# Substitutions in a minibinder against a PAAR motif-containing protein

The target, a PAAR motif-containing protein from Saccharopolyspora: MTGKLIDATTALHCPHGGRISAASGSSAVRVDGRQARTAADVFTVIGCPLMINGHRDPCLTVRWNPPSQAVLVDGVPLLLDSTDGQCFGADLVPRGRPVVRGGSEVSSR

The starting binder, 85 residues long: DNFEELAKKLKNPEEARKFFEEIISEVKLSDRQRREAYEILSFALAAIRSIQEQFPEDDREELMPRLAAAFIRLILEIIREANNQ

Backbone model:
């Protein structure tokens, strides 16, 4: 398992600089005292400035695709900064992967 | 299909959920198809929340009909698959 846990303190952005947040009512899963984010949490994107063909087309939400070997808590996959995912605009078309800002990257060898 | 009228009905999560459940109640879906449909609902609700948090009501008119159209298109694809089983 490679990657840092995504938790409530993790700075996440879409590729265009919009901020990704978990919506209120997200699961209260804790790992070593950290409020973990899971695939069951609902994510929104705020502040994406993307324009396509002169029209505002911001990223609005995120869909994660955790691998089959992801660590589960109460049957729900935890998210790591290595977890596959996509940001989506109003057409629900993928706009690129979520980005961790300011964190140390950990890679598998 | 009047996506602007639909977008007005979908401007809050409860109306979006009610509309979704009305649509899928008429179709027998497999367990996988049902999970996929609810994932699409959750996805659309997150997008609606993002729009509502960022934009005053007058500025939503460009985005909400596009989202409504995308949401309906995805649900109808699932219904078409279920009807072709």
């Amino acid at each position: 398992m490679t990657g840092k846990l995504i938790d409530a303190t993790t700075a996440l952005h879409c590729p265009h600089g919009g901020r990704i947040s978990a919506a209120s009512g997200s699961s209260a899963v804790r790992v070593d005292g950290r409020q973990a984010r899971t695939a069951a949490d609902v994510f929104t994107v705020i502040g994406c400035p993307l324009m396509i063909n002169g029209h505002r087309d911001p990223c609005l939400t995120v869909r994660w695709n955790p691998p089959s070997q992801a660590v589960l808590v109460d049957g729900v996959p935890l998210l790591l900064d290595s977890t596959d995912g996509q940001c989506f605009g109003a057409d629900l078309v993928p706009r690129g992967r979520p980005v961790v800002r300011g964190g140390s990257e950990v890679s598998s060898r | 299909d009047n996506f602007e009228e639909l977008a007005k009905k979908l401007k809050n999560p409860e109306e979006a959920r009610k509309f979704f459940e009305e649509i899928i109640s008429e179709v027998k879906l497999s367990d996988r198809q049902r999970r996929e449909a609810y994932e699409i609902l959750s996805f659309a609700l997150a997008a609606i929340r993002s729009i509502q948090e960022q934009f005053p009501e007058d500025d939503r008119e460009e985005l909400m009909p596009r989202l409504a159209a995308a949401f309906i298109r995805l649900i109808l694809e699932i219904i078409r698959e279920a009807n072709n089983q």

The site combines target strands, including T44 to I46, L60, T61, R63 and F88, with target loops at H55 to P58 and A90 to V93. The binder meets it mainly through helices 3 and 4. Below, residues belong to the binder unless assigned to the target. All structures and binding outcomes are computed, and none has been tested by experiment.

## E53K/Q54N

True or false: E53K/Q54N is predicted to cost the binder some of its binding.

True, predicted binding falls below that of the start. On helix 3, E53 rests against target I46, whereas K53 only grazes target S24. Q54 hydrogen-bonds to the backbone of target V45 and G47, while the shorter N54 bonds to target T44 instead. Lost reach may matter, but either substitution could be responsible, and neither is kept.

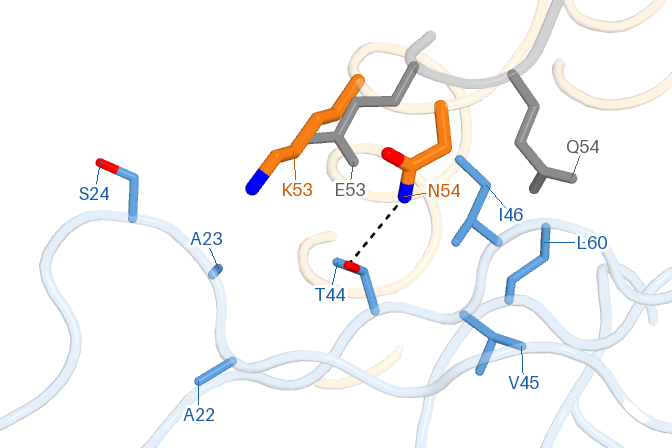
E53K/Q54N, with old side chains in gray, new ones in orange, and target residues including S24, T44, V45 and I46 in blue. Each close-up shows one of several predicted models, with close polar atoms joined by dashes; only those that persist from model to model count as bonds in the text.

## I51L/E53L/Q54R/F55H

Is the I51L/E53L/Q54R/F55H mutant predicted to bind more strongly?

No, it appears comparable. L51 preserves the contact with target L60, L53 loses target I46, and R54 trades its backbone hydrogen bonds for a bond to target T44. In the following loop, H55 leaves target R56 for target P58 and L60 and bonds to the backbone of target V45, perhaps making up for position 54. The start remains the best design so far.

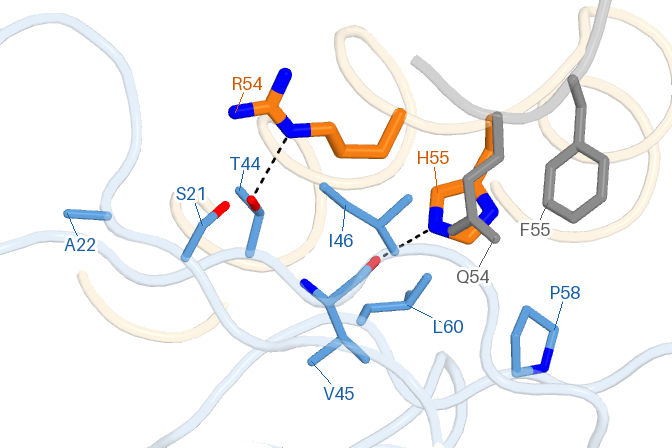
Q54R and F55H with target T44, V45, I46, P58 and L60.

## S50Q/L67N

Does S50Q/L67N improve predicted binding?

Yes. On helix 3, Q50 still lies against target T44 and L60 but gives up serine's bonds to the backbone of target V45 and L60. On helix 4, leucine's contacts with target A90 and L92 give way to a hydrogen bond from N67 to the backbone of target A90. D59 gains a salt bridge to target R56, while E39 loses its bridge to target R63. An amide may suit the target's loop backbone, though neither substitution is tested alone. Both carry forward.

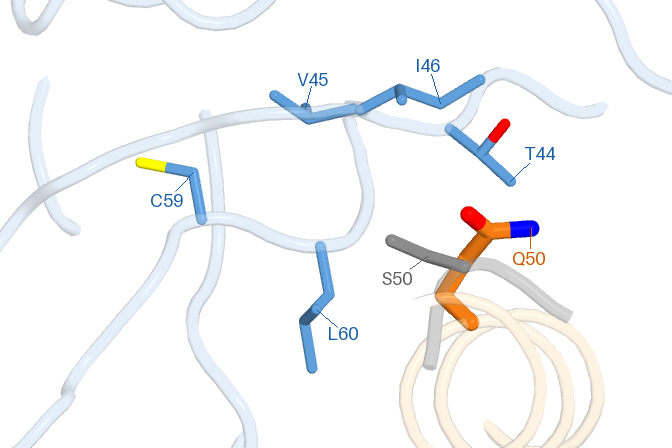
S50Q with target T44, V45, I46 and L60.

## R66K

So if I introduce R66K, does predicted binding go down?

Yes, it drops. R66, on helix 4, forms a salt bridge with target D57 and a hydrogen bond to the backbone of target R56. Lysine loses these and leans on target D91. The charge is unchanged, so arginine's broad hydrogen-bonding tip probably matters in this background, and R66 stays.

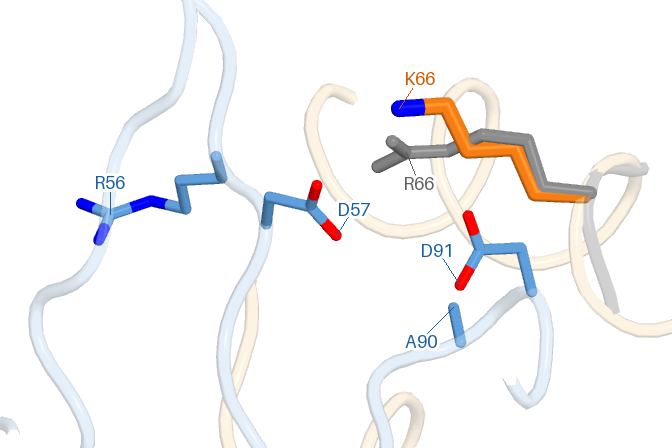
R66K with target R56, D57, A90 and D91.

## S42Y/Q54H/R66K/N67I

Would you expect S42Y/Q54H/R66K/N67I to push affinity up or down?

Down, and the predicted loss is large. Y42, like serine, only skims target V42. H54 stays against target I46 without glutamine's backbone bonds, K66 loses arginine's links to target R56 and D57, and I67 touches target A90 but has no side-chain group to bond with it. Removing polar anchors from both helices plausibly explains the drop, and the mutant is set aside.

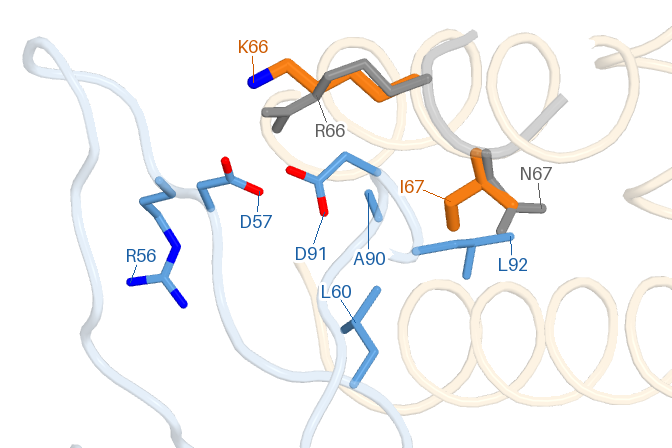
R66K and N67I with target R56, D57, A90 and L92.

## D59E/R66K

Could you say whether D59E/R66K is predicted to be favourable for binding?

No, the prediction is unfavourable. On helix 4, E59 maintains the salt bridge to target R56, and K66 this time reaches target D57, though it lacks arginine's backbone bond. Meanwhile Q54 loses its hold on target I46 and G47, and E62 its bond to target H55. Preserving the charge pairs seems insufficient, and neither substitution is kept.

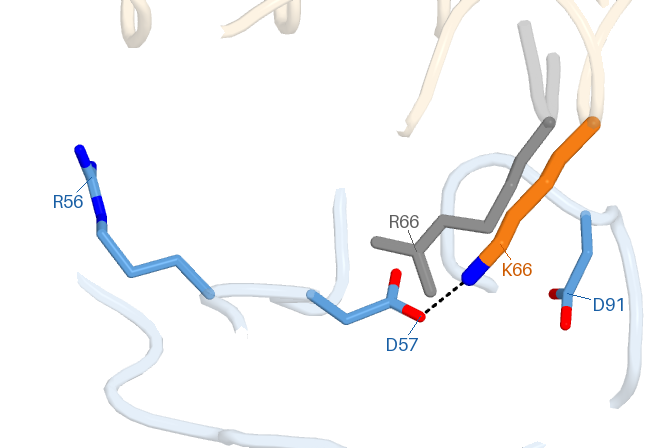
R66K with target R56, D57 and D91.

## A70G

True or false: A70G would cost some binding in the model.

False; predicted binding is retained. The methyl group of A70, on helix 4, sits against target D91 and L92, which glycine hardly reaches. E39 regains its salt bridge with target R63, so the methyl may contribute little, or its loss may be offset. The best design so far keeps alanine.

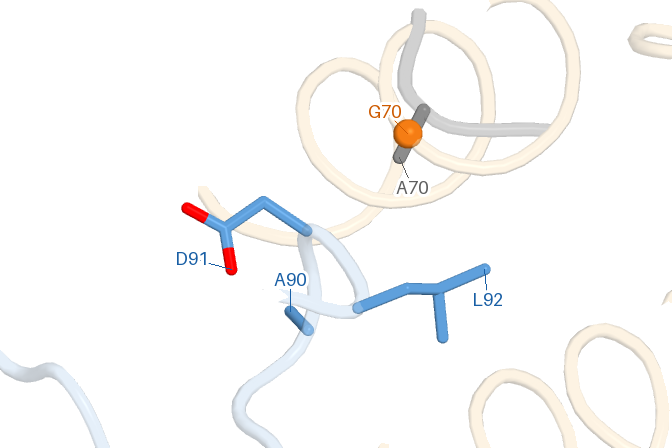
A70G with target A90, D91 and L92.

## A47I

Is the A47I mutant predicted to bind more strongly?

No, it appears to bind far more weakly. A47, on helix 3, lightly brushes target L60, T61 and L92. Isoleucine presses against them, while N67 loses its bond to the backbone of target A90. The branched side chain may be too bulky here, disturbing the fit even as it adds contact. Alanine stays.

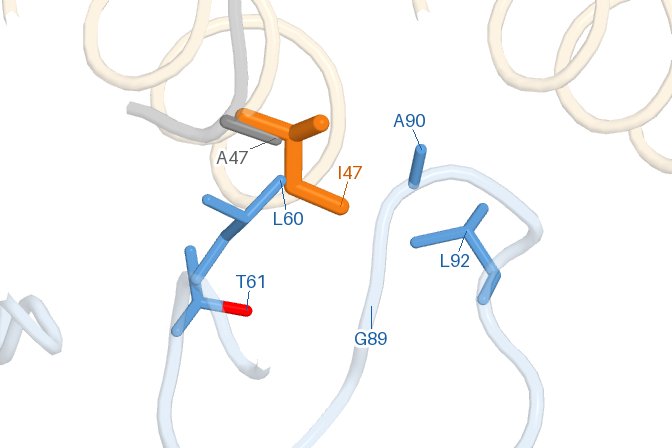
A47I with target L60, T61, A90 and L92.

## A46T/R66K

Does A46T/R66K improve modelled binding?

No, it is roughly neutral. On helix 3, T46 settles against target T61, which alanine scarcely reaches, while K66 gives up arginine's bonds to target R56 and D57. Since R66K alone lowers predicted binding, threonine appears to compensate, perhaps by filling space over the target strand. The pair is not adopted here.

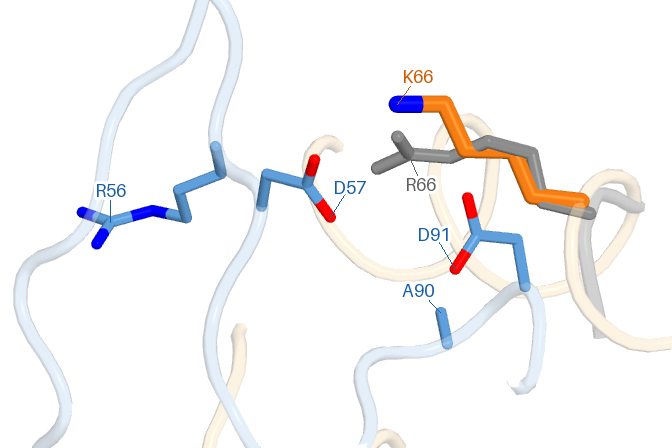
R66K with target R56, D57, A90 and D91.

## F43Y

If I introduce F43Y, does computed binding go down?

No, it holds steady. F43, on helix 3, lies among target T61, R63, F88 and L92. Tyrosine leaves target F88 and L92 and hydrogen-bonds to the backbone of target D41 and V62. This looks like an even trade of nonpolar contact for polar bonds, and the best design so far is unchanged.

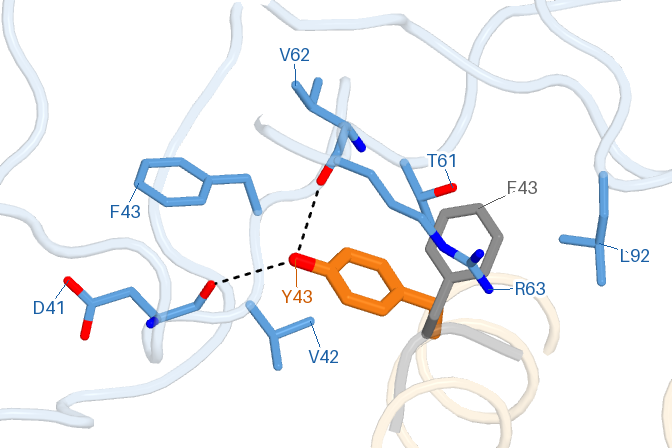
F43Y with target D41, V42, T61, V62 and R63.

## F43M/A44S/A46T/R66K

In your view, does F43M/A44S/A46T/R66K move predicted affinity up or down?

Up. M43 keeps contact with target R63, F88 and L92, and T46 takes over against target T61. S44, like alanine, just brushes target L92, and K66 exchanges arginine's bonds for contact with target D91. E39 regains its bridge to target R63, while N67 loses its backbone bond.

Because A46T/R66K is neutral, the gain seems to require F43M, A44S or both. Flexible methionine may fit beside threonine better than a rigid ring does. All four substitutions carry forward.

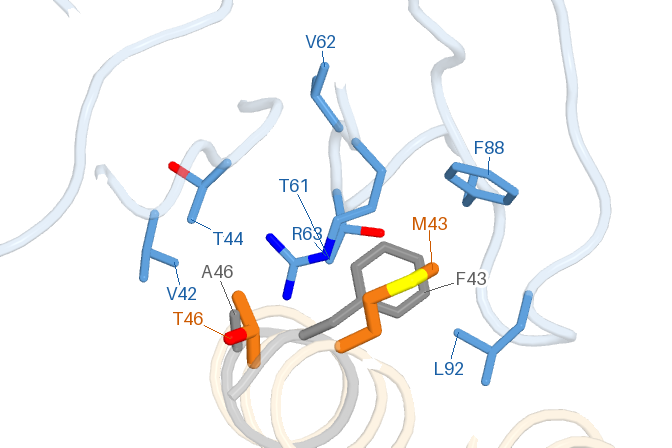
F43M and A46T with target T61, R63, F88 and L92.

## S42W

May I ask whether S42W is predicted to favour binding?

No, it comes out unfavourable. S42, on helix 3, makes only glancing contact with target R63. Tryptophan lies against target V42, and N67 recovers its bond to target A90. These added contacts do not explain the loss. Serine stays.

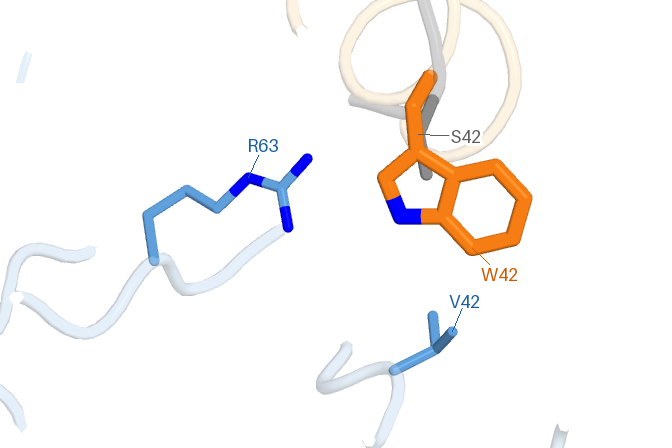
S42W with target V42 and R63.

## E39D

True or false: E39D is expected to weaken binding.

False; predicted binding is retained. The shorter aspartate still reaches from helix 3 to form the salt bridge with target R63, suggesting that either acid serves. The best design so far keeps E39.

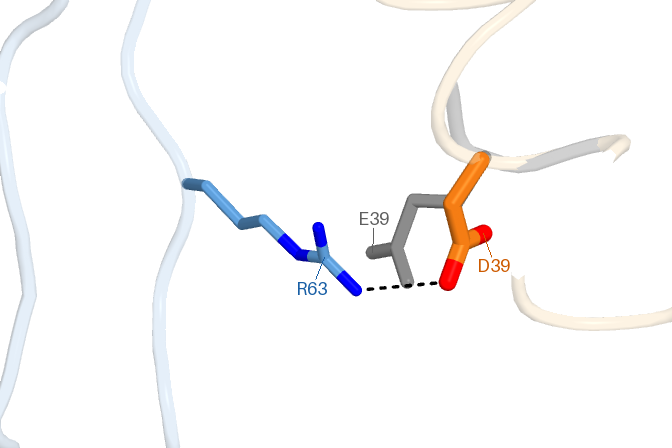
E39D with target R63.

## A70G with F43M/A44S/A46T/R66K in place

Is A70G predicted to strengthen binding in this background?

Yes, the mutant appears to bind more strongly. Glycine again gives up most of alanine's contact with target D91 and L92, but now R73 gains a hydrogen bond to the backbone of target D91. Removing the methyl may let helix 4 settle differently against this loop, a benefit that seems to depend on the other substitutions, given the earlier neutral result. G70 carries forward.

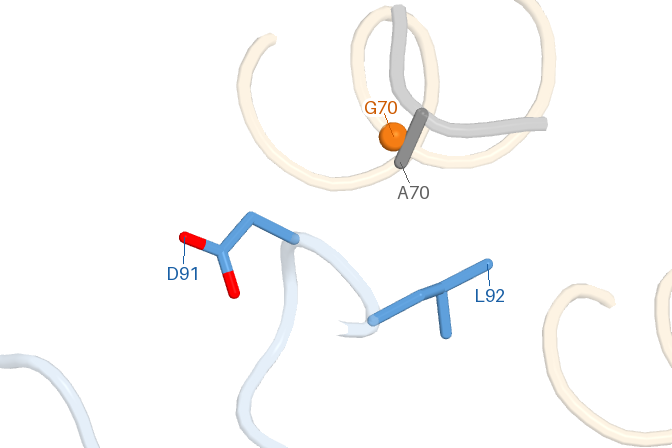
A70G with target D91 and L92.

## E36Q/T46S/F55A/E62V

Does E36Q/T46S/F55A/E62V improve predicted binding?

No, it makes it worse. Uncharged Q36 loses the salt bridge to target R63, and the smaller S46 scarcely meets target T61. A55 lacks the ring that covers target R56 and P58, and V62 cannot replace glutamate's hydrogen bond to target H55. K66 gains a bridge to target D57, apparently too little to compensate. No single substitution can be blamed, and none is kept.

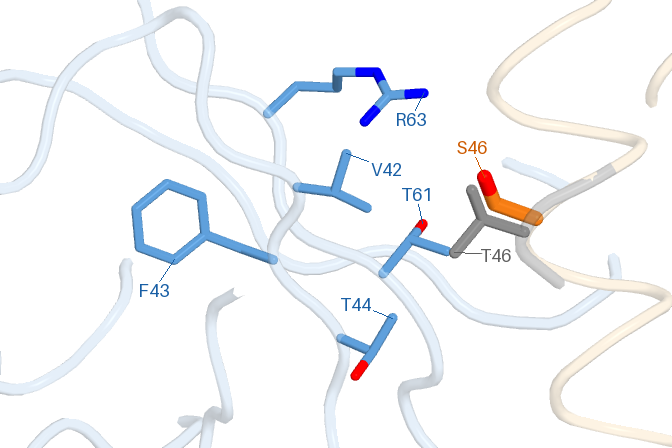
T46S with target V42, T44 and T61.

## M43Y

So with M43Y, does modelled binding go down?

Yes, it drops. Methionine contacts target R63 and F88, while tyrosine keeps only target R63. The backbone bonds that tyrosine makes in the neutral F43Y mutant are absent here, which may leave the loss of target F88 uncompensated. M43 stays.

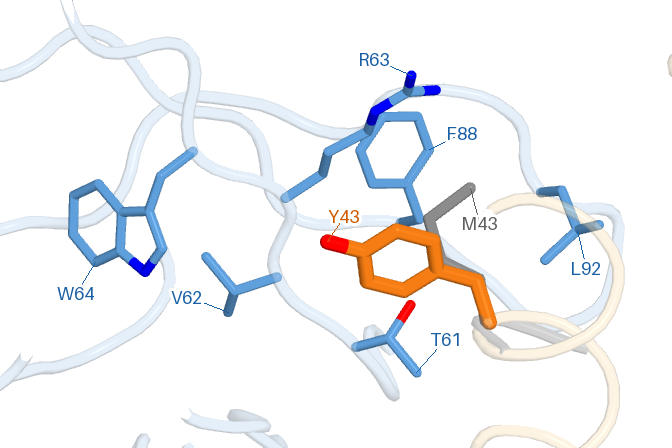
M43Y with target T61, R63, F88 and L92.

## F55Y

Which way would you expect F55Y to push affinity?

Neither direction, according to the prediction. Both rings reach from the binder's loop to lie against target R56 and P58, and the added hydroxyl finds no new partner. F55 is retained.

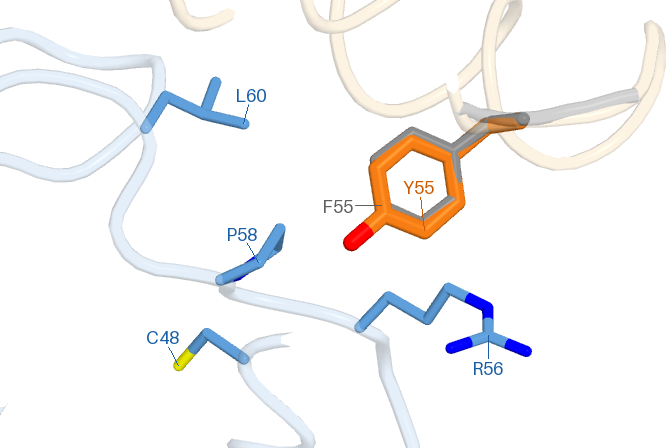
F55Y with target R56, P58 and L60.

## The resulting design

The best design overall carries F43M/A44S/A46T/S50Q/R66K/L67N/A70G. It is predicted to bind far better than the start, and its interface is modelled with confidence.

Its sequence: DNFEELAKKLKNPEEARKFFEEIISEVKLSDRQRREAYEILSMSLTAIRQIQEQFPEDDREELMPKNAAGFIRLILEIIREANNQ

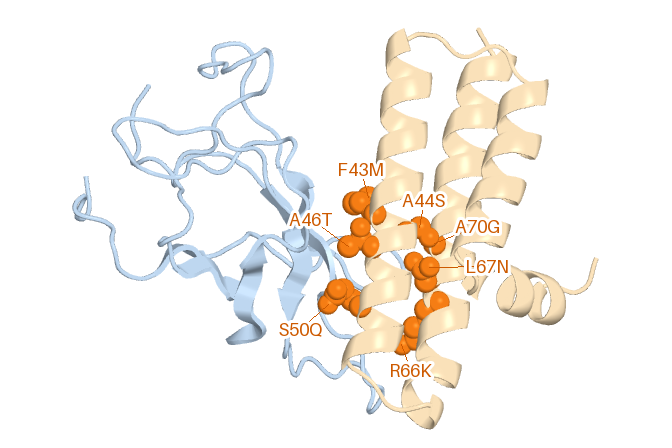
The whole final complex, with the target in pale blue, the binder in pale orange, and side chains that differ from the start as orange spheres.

## What does this target want from a binder?

Along helix 3, the predictions favour acids at 36 and 39 facing target R63, with either glutamate or aspartate at 39. They also favour a combination of M43 against target F88, T46 against target T61, and Q50 and I51 over target L60. Glutamine at 54 reaches the backbone of target V45 and G47, and an aromatic ring at 55 covers target R56 and P58.

Along helix 4, the favoured design pairs D59 with target R56 and E62 with target H55, while nonpolar L63 and L74 meet target P58 and L92 respectively. K66 and R73 bond to the target's loop backbone. N67 arrives in a favourable pair with Q50, although its own hydrogen bond does not persist.

The predictions argue against isoleucine in place of the small A47, tryptophan at 42, and stripping several polar contacts at once. Other choices depend on their setting: R66K is unfavourable alone yet accommodated alongside T46, and A70G helps only in the later background, where R73 reaches target D91.